# Designing an antibody against a Chloroflexota DUF1952 domain

This site mixes greasy and charged side chains at close quarters, on β-strands and the loop beside them. A binder has to cover the hydrophobic surface without stranding a charge or a backbone hydrogen-bonding group away from water. The target is a DUF1952 domain-containing protein from Chloroflexota, possibly just one domain of it, and the binder is an antibody Fv. All structures and binding effects here are model predictions, so experiments might show something different.

Target sequence: MFERIVRGIPLWLFREYIEQIGAEGKDDGWLHGEGWRARLTQIEDFEIGSLRVGQVRLEFEGEADSVAGAMAALEPKLMRGGG

Starting Fv: VH: QVQLVQSGAEVKKPGSSVKVSCKASGGTSNVLGTSWVRQAPGQGLEWMGWINTYDGTTNYAQKFQGRVIITADESSNTAYMELNSLKSEDTAVYYCAKWDLPQTFFRSSDRDKVSQIWGQGTMVTVSS VL: DIVLTQTPLSLPVSLGDQASISCRSSQSLLNSKGNNWLHWYLQKPGQSPKLLIYKASNRASGVPDRFSGSGSGTDFTLKISRVEAEDLGVYFCSQDYNGKTETFGAGTKLELK

The predicted pose of the binder on its target:
């Protein structure tokens, strides 16, 4: 399992990105893909001066190769949505 | 990368106004969060105000309240600072700046990704 | 208004020296969430200011690890473990404790002896 904090992508859009790479939500609060699952948590905004930006914690669990594949598929979406 | 490019130097008479532009380039359309800081010759930094990313509202230093107007035009990626009723004491270099924050980082301890982007400065000279 | 007092105003050094610059706030910059809203900048001659440290102790992107910030509440310190020629210039602290306004210290000039 590993964790990242992602800024500037609202929770609803981040969820869409996770679903686009092959996950679906379950009643356990996780998004489940083939060999992996992810959990998104809205956490406290990052604030400094005139800047306020939302932060979402991403947690991945699963088989190492499956998690690596999911992250590779997710990374281009995070760069586009974050840019 | 985002860059902030400011309008050119200006010479103004007392009692007039100046409007300095700050254009964001490098592909981003968000000019909210722009701050304005000035520096008189040989002097320190003086914060003037900013426009917030959260709701686009403005906050001004008390010294400038009523004389300064900070705006942003998202369609042109340009922020503006207008200073009215100019006096010789307003002679300074005027800077725009914004926080630069990566969209993604690997762990909560990755503090090296935060920085600021500053414009090159705009000299405004107020003389009679 | 929150006043920031920097000491010294001028700091002569030799290259390779340690340097230590103080910023004292007229009121606490530590909020209820544990953040110290104090930032450090370097302005080299003829250049725009550059952020070095944010929230008292966090190095900004691209800032070498010879720069460190410490302190809490009202007393803050910027340290340079080994001064290089590129570190010469004027250092400013700033605060944005209330999230609405900002103030700067008067500056500390780091210069060769």
């Amino acid at each position: 399992m590993f964790e990242r904090i992602v800024r500037g992508i609202p929770l609803w859009l981040f969820r869409e990105y996770i679903e686009q790479i092959g996950a679906e939500g379950k009643d356990d609060g996780w998004l489940h893909g083939e060999g992996w699952r992810a959990r998104l948590t809205q956490i406290e905004d990052f604030e400094i001066g005139s800047l306020r930006v939302g932060q979402v914690r991403l947690e991945f669990e699963g088989e190492a190769d499956s998690v690596a594949g999911a992250m590779a598929a997710l990374e281009p979406k995070l760069m586009r949505g974050g840019g | 990368q985002v860059q902030l490019v400011q309008s050119g130097a200006e010479v103004k008479k007392p009692g007039s106004s100046v409007k300095v532009s700050c254009k964001a380039s490098g592909g981003t359309s968000n000019v909210l969060g722009t701050s304005w800081v000035r520096q008189a010759p040989g002097q320190g930094l003086e914060w003037m105000g900013w426009i917030n990313t959260y709701d686009g509202t403005t906050n001004y230093a008390q010294k400038f309240q009523g004389r300064v107007i900070i705006t942003a035009d998202e369609s042109s990626n340009t922020a503006y600072m207008e200073l009215n009723s100019l006096k010789s004491e307003d002679t300074a270099v005027y800077y725009c700046a914004k926080w630069d924050l990566p969209q993604t980082f690997f762990r909560s301890s990755d503090r090296d990704k935060v920085s600021q982007i500053w414009g090159q400065g705009t000299m405004v000279t107020v003389s009679s | 208004d929150i006043v920031l007092t920097q000491t010294p105003l001028s700091l002569p050094v030799s290259l390779g020296d340690q340097a230590s610059i103080s910023c004292r706030s007229s009121q606490s910059l530590l909020n209820s969430k544990g953040n110290n809203w104090l930032h450090w900048y370097l302005q080299k001659p003829g250049q725009s200011p550059k952020l070095l440290i944010y929230k008292a102790s966090n190095r900004a992107s691209g800032v070498p690890d010879r720069f460190s910030g410490s302190g809490s509440g009202t007393d803050f310190t910027l340290k340079i473990s080994r001064v290089e020629a590129e570190d010469l210039g004027v250092y400013f602290c700033s605060q944005d404790y209330n999230g609405k306004t900002e103030t700067f210290g008067a500056g500390t000039k780091l210069e060769l002896k």

H: and L: mark heavy- and light-chain residues, numbered sequentially along each chain, and target residues have no prefix. Each variant is made from, and compared with, the best design so far, called the template.

## The heavy-chain loops and the Phe46–Arg52 stretch

The first variant combines H:L101I in CDR-H3 with L:W37R in the framework. The starting design has no reliable pose, so neither old residue has contacts to report. My read of the prediction is a probable gain in affinity. H:Ile101 packs against Phe46 and Leu51, while L:Arg37 grazes Glu47, Ile48 and Gly49. A branched hydrocarbon suits the greasy patch and a cation suits the neighborhood of Glu47, though the credit cannot be divided. This becomes the template.

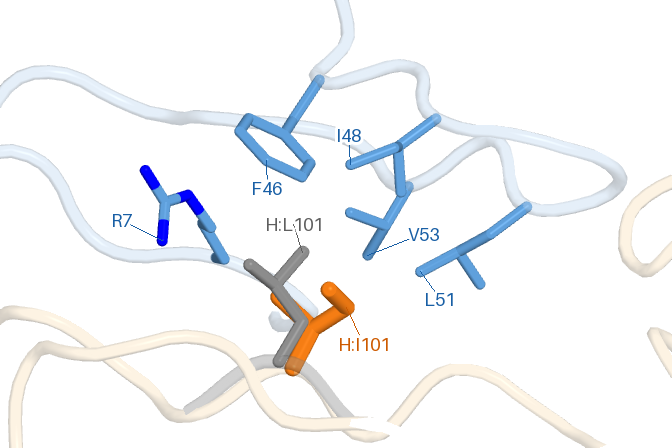
H:L101I near Arg7, Phe46, Ile48 and Leu51, with the old side chain gray, the new one orange and target residues blue. In every panel, a dashed line is a polar contact in that particular model; the description keeps to bonds found in a majority of the models.

Next come H:T53I and H:F106L. H:Thr53 makes a backbone hydrogen bond with Ser50, packs on Leu51 and bonds to the Arg52 backbone, while H:Phe106 has no stable contact. The pair seems not to matter for predicted binding. H:Ile53 loses those contacts and H:Leu106 only brushes Phe2, Glu3 and Arg4, so the threonine's interactions may be worth less than they look. The template stays.

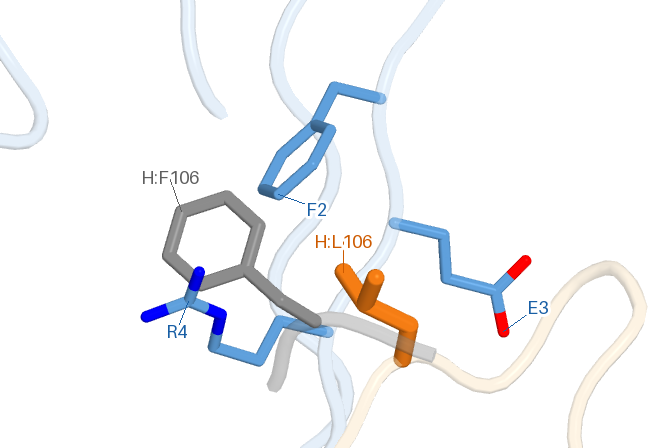
Overlay of H:F106L beside Phe2, Glu3 and Arg4.

H:N52D and H:I101W replace an asparagine that skims Ser50 and the isoleucine on Phe46 and Leu51. Carrying both, the binder is severely impaired in modelled binding. No credible pose remains, and the pair is dropped. The indole may be too large for the patch, or the new carboxylate may be poorly accommodated.

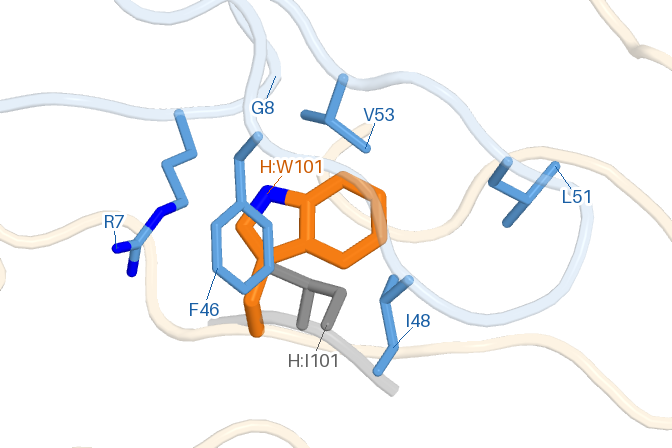
H:I101W among Arg7, Phe46, Ile48 and Leu51.

H:Y54P removes a CDR-H2 ring that rests on Arg52. If the binder takes this on, its engagement is predicted to be preserved. The proline has no lasting contact, but H:Trp50 moves from Gly49 to Leu51, H:Phe106 reaches Met79 and H:Arg107 reaches Arg4. These may offset the loss, and the template is unchanged.

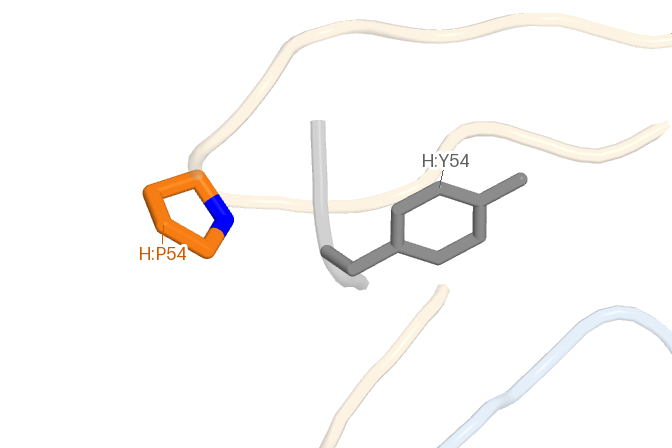
Overlay of H:Y54P, with no target residue near enough to draw.

H:T53Y, on its own, replaces the threonine that touches Ser50, Leu51 and Arg52. This variant probably binds about equally in the model and is not kept. The tyrosine finds no steady partner, while H:Trp50 again shifts to Leu51 and H:Phe106 meets Met79. With two different replacements tolerated, H:Thr53 looks dispensable.

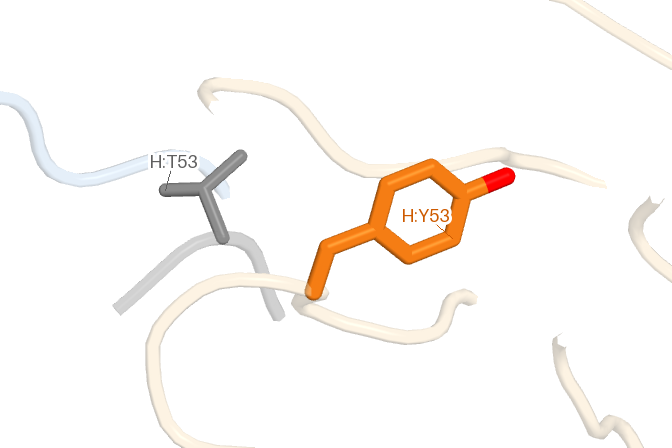
Overlay of H:T53Y, with no target residue in drawing range.

## CDR-H3, the N-terminal strand and nearby light-chain contacts

H:Q103F replaces a glutamine that hydrogen-bonds to the Leu78 backbone. The computed effect is favorable for binding. H:Phe103 packs on Arg7 and pairs with it backbone to backbone, while H:Trp50 moves to Leu51 and H:Trp99 picks up Gly49. Any residue has a backbone, so the ring probably helps by seating the loop where that bond can form. This is the new template.

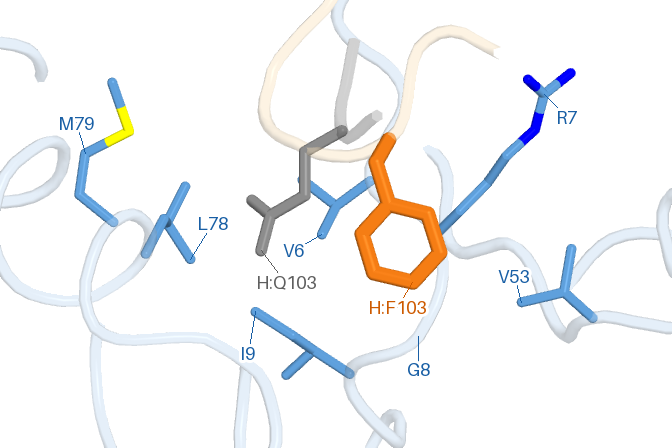
H:Q103F with Val6, Arg7, Leu78 and Met79.

H:N59V, H:I101L and L:Y54R arrive together. H:Asn59 hydrogen-bonds to Ser50, H:Ile101 lies on Phe46, and L:Tyr54 covers Ile48. I read the prediction as a large loss in affinity. The pose becomes uncertain and none of the three is kept. Valine cannot make the asparagine's side-chain bond, leucine changes the shape against Phe46, and arginine puts charge beside a hydrophobic residue. Any of these could contribute.

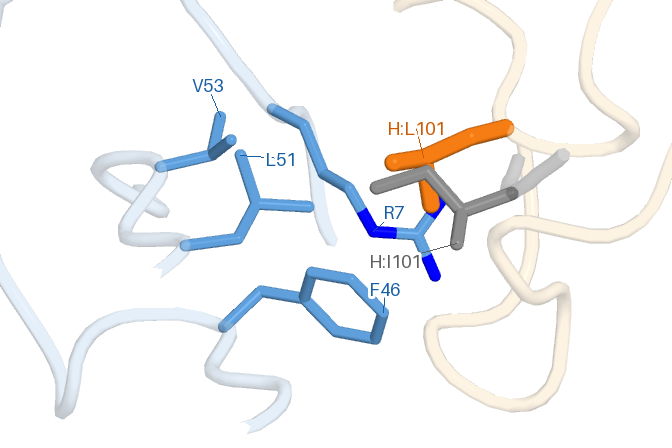
H:I101L near Arg7, Phe46, Leu51 and Val53.

H:S108T adds a methyl group to a serine with no steady target contact. It seems to hurt predicted binding and is set aside. The threonine also stays clear of the target. H:Phe106 gains Leu78, but H:Phe105 loses its backbone bond to Ile5, H:Leu32 leaves Leu51 and H:Trp99 leaves Gly49. Branching at the β-carbon may bend the loop away from the strand.

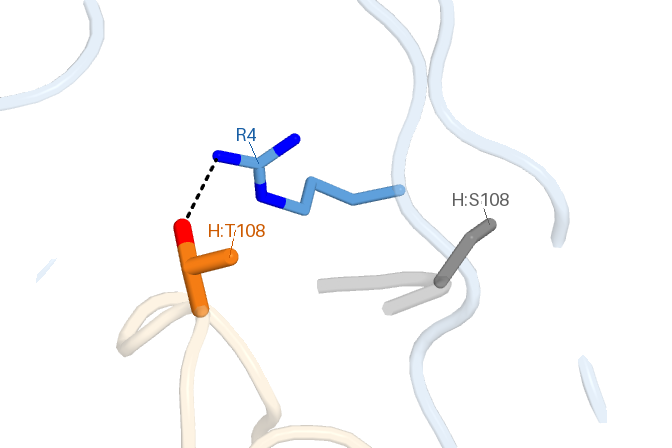
Overlay of H:S108T near Arg4.

H:F105Y and H:R107K alter a phenylalanine backbone-bonded to Ile5 and an arginine that only grazes Glu3 and Arg4. With these, the binder's predicted binding falls below the template's. H:Tyr105 keeps the bond and adds packing on Ile5, but H:Lys107 has no stable partner, and the H:Leu32–Leu51 and H:Trp99–Gly49 contacts disappear. Those losses may outweigh the local gain, and the template stands.

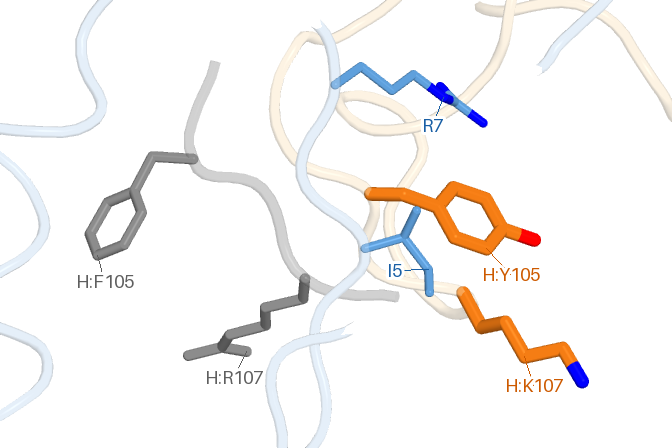
Overlay of H:F105Y and H:R107K with Ile5 and Arg7.

The next variant carries H:L32N, H:T104S and H:F105Y. In the template, H:Leu32 packs on Leu51, H:Thr104 packs on Leu78, and H:Phe105 bonds to the Ile5 backbone. With all three, engagement is expected to be enhanced.

The pose shifts. H:Ser104 hydrogen-bonds to Arg4 and packs on Arg4 and Val6, while H:Tyr105 keeps its bond and lies across Ile5 and Arg7. H:Arg107 gains a backbone bond with Glu3, and H:Phe106 reaches Met71. Meanwhile H:Asn32 only skims Leu51, and H:Trp50 and H:Trp99 give up Leu51 and Gly49. Longer pairing along the strand probably outweighs these losses, although no single substitution can be credited. This becomes the template.

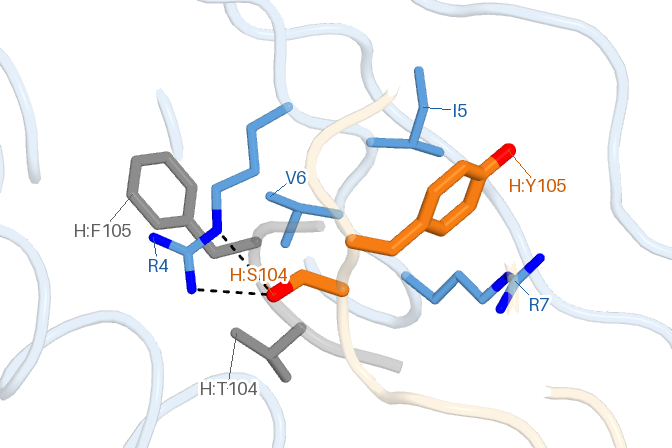
Overlay of H:F105Y and H:T104S along Arg4, Ile5, Val6 and Arg7.

H:S104Y and L:D96N change the serine against Arg4 and Val6, and a CDR-L3 aspartate that packs on Gly49 and bonds to its backbone. The model suggests that this variant binds far worse. It has no dependable pose and is discarded. Tyrosine may not fit where serine sits, and a neutral amide is generally a weaker hydrogen-bond acceptor than a carboxylate.

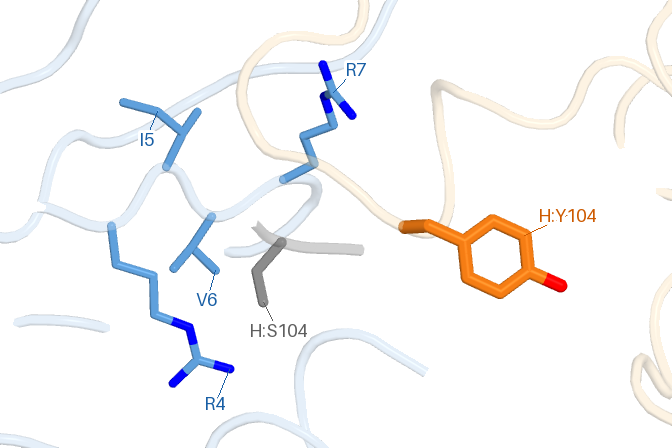
Overlay of H:S104Y beside Arg4, Ile5, Val6 and Arg7.

H:F106Y and H:R107K come next. H:Phe106 packs on Arg4 and Met71. H:Arg107 packs on Glu3 and Ile5 and holds Glu3 by a backbone bond and a salt bridge, but lies near the like charge of Arg57. The predicted effect is favorable, and the variant becomes the template.

Both new residues keep those attractive contacts, and H:Lys107 is no longer close to Arg57. Less repulsion is a plausible reason, though the tyrosine's hydroxyl may also contribute. H:R107K was earlier part of a losing pair, so its value may depend on the loop already lying against Glu3.

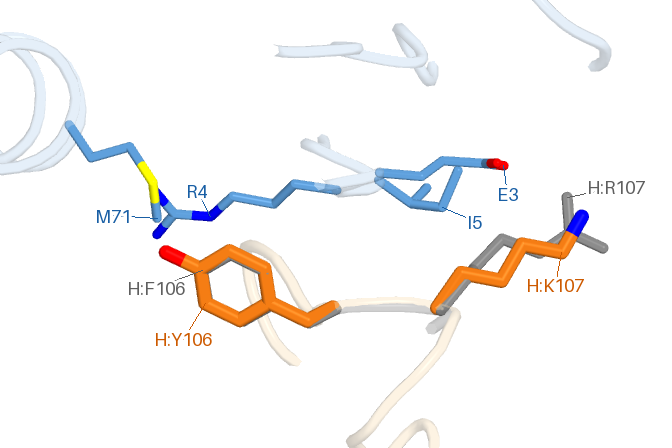
H:R107K and H:F106Y with Glu3, Arg4, Ile5 and Met71.

H:Y106F trims the ring on Arg4 and Met71, while L:D96N again replaces the aspartate at Gly49. My reading is a steep drop in predicted affinity. No trustworthy pose emerges, and the template stays. Phenylalanine at H:106 was compatible with earlier poses, and both L:D96N variants lose theirs. Suspicion therefore falls on removing the carboxylate, though that is never tested alone.

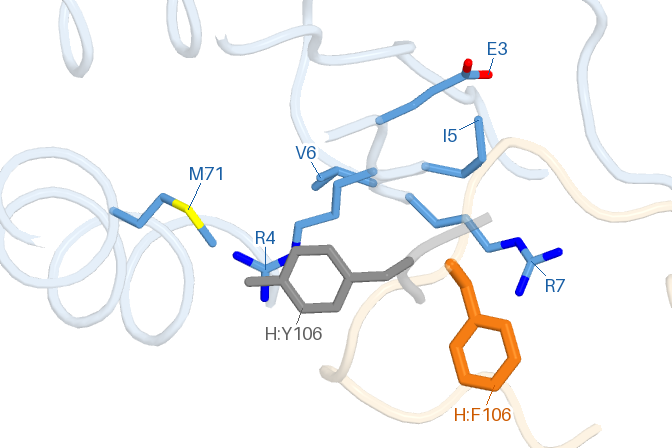
Overlay of H:Y106F near Glu3, Arg4, Ile5 and Met71.

## Around the Gly49–Leu51 loop and the framework

H:G33E adds a side chain in CDR-H1, where glycine just grazes Leu51. It appears to hurt computed binding and is not kept. H:Glu33 hydrogen-bonds to Ser50, including its backbone, and packs on Leu51, but L:Lys55 loses its packing on Ile48. The new bonds may not repay the cost of stripping water from a carboxylate.

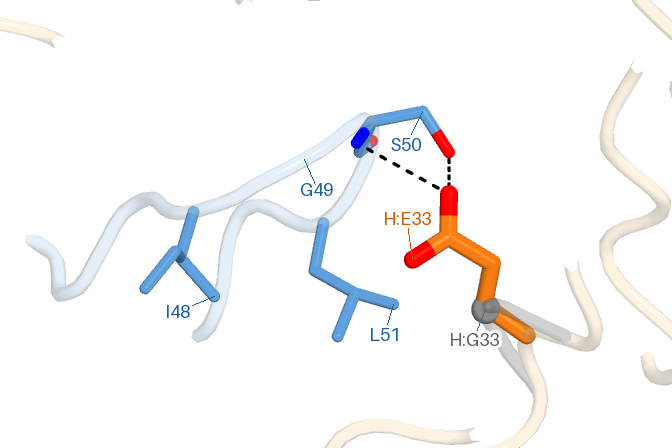
H:G33E beside Ile48, Gly49, Ser50 and Leu51.

L:R59L replaces a framework arginine with no persistent target contact. Carrying it, the binder is essentially unchanged in predicted binding. The leucine makes no steady contact either, as expected away from the interface, and the template is retained.

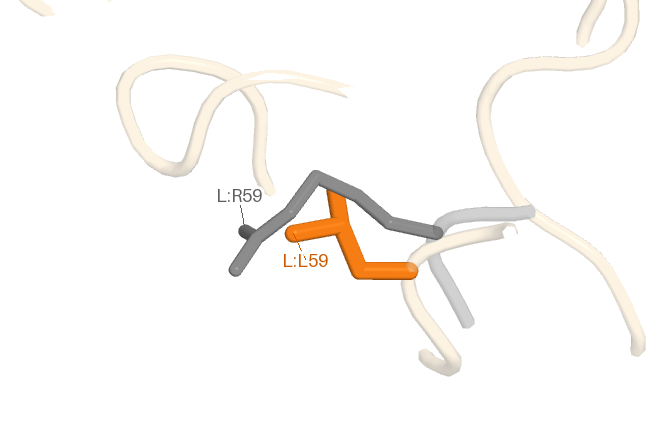
L:R59L, with no target residue close enough to show.

H:W50F and H:V114S shrink the residues that pack on Ser50 and Phe46, respectively. The model expects engagement to be preserved. H:Phe50 covers Ser50 and Leu51, while H:Ser114 only brushes Phe46 and Ile48. Elsewhere H:Asn30 reaches Gly82, H:Asn52 bonds to the Arg52 backbone and L:Arg37 packs on Glu47, but L:Lys33 and L:His39 lose packing on Glu47 and Ile48. Gains and losses seem to cancel, so neither substitution is adopted.

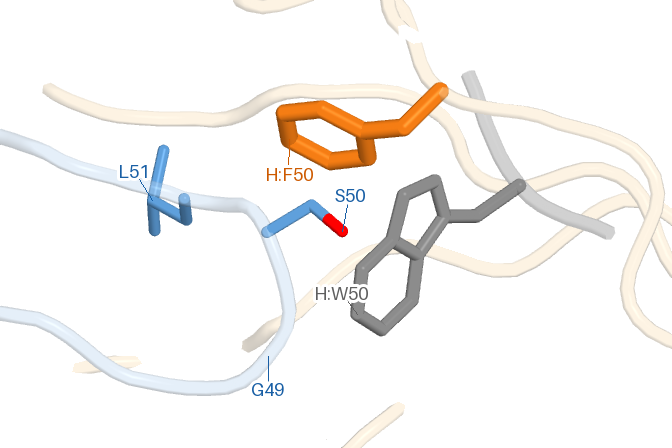
H:W50F next to Gly49, Ser50 and Leu51.

## The whole interface

The best design is the template set by H:F106Y and H:R107K. It also carries H:L32N, H:L101I, H:Q103F, H:T104S, H:F105Y and L:W37R. Its predicted binding is far better than that of the start, and its modelled interface is confident.

Final Fv: VH: QVQLVQSGAEVKKPGSSVKVSCKASGGTSNVNGTSWVRQAPGQGLEWMGWINTYDGTTNYAQKFQGRVIITADESSNTAYMELNSLKSEDTAVYYCAKWDIPFSYYKSSDRDKVSQIWGQGTMVTVSS VL: DIVLTQTPLSLPVSLGDQASISCRSSQSLLNSKGNNRLHWYLQKPGQSPKLLIYKASNRASGVPDRFSGSGSGTDFTLKISRVEAEDLGVYFCSQDYNGKTETFGAGTKLELK

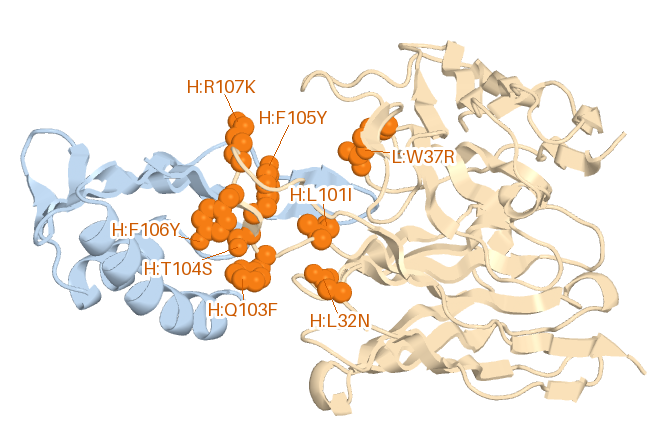
The final complex, with the target pale blue, the binder pale orange and side chains that differ from the start as orange spheres.

The predictions favor a CDR-H3 that pairs with the target's N-terminal strand, with backbone bonds from H:Phe103 to Arg7, H:Tyr105 to Ile5 and H:Lys107 to Glu3. Aromatic rings at H:103, H:105 and H:106 cover Met79, Ile5, Arg7, Arg4 and Met71, and a small hydroxyl residue at H:104 fits against Arg4 and Val6. Charges are met by their opposites, with H:Lys107 at Glu3 and H:Asp112 at Arg7.

On the Phe46–Gly49 stretch, the models favor medium-sized aliphatic cover for Phe46, chiefly H:Ile101, and rings around Ile48 from H:Trp99, L:His39 and L:Tyr54. L:Lys33 and L:Arg37 supply positive charge to Glu47, and L:Asp96 holds the Gly49 backbone. H:53, H:54 and L:59 look tolerant of change.

The predictions argue against threonine at H:108 and glutamate at H:33. Less certainly, because these changes come only in combinations, they argue against bulky rings at H:101 or H:104, a cation close to Arg57, and loss of the L:Asp96 carboxylate.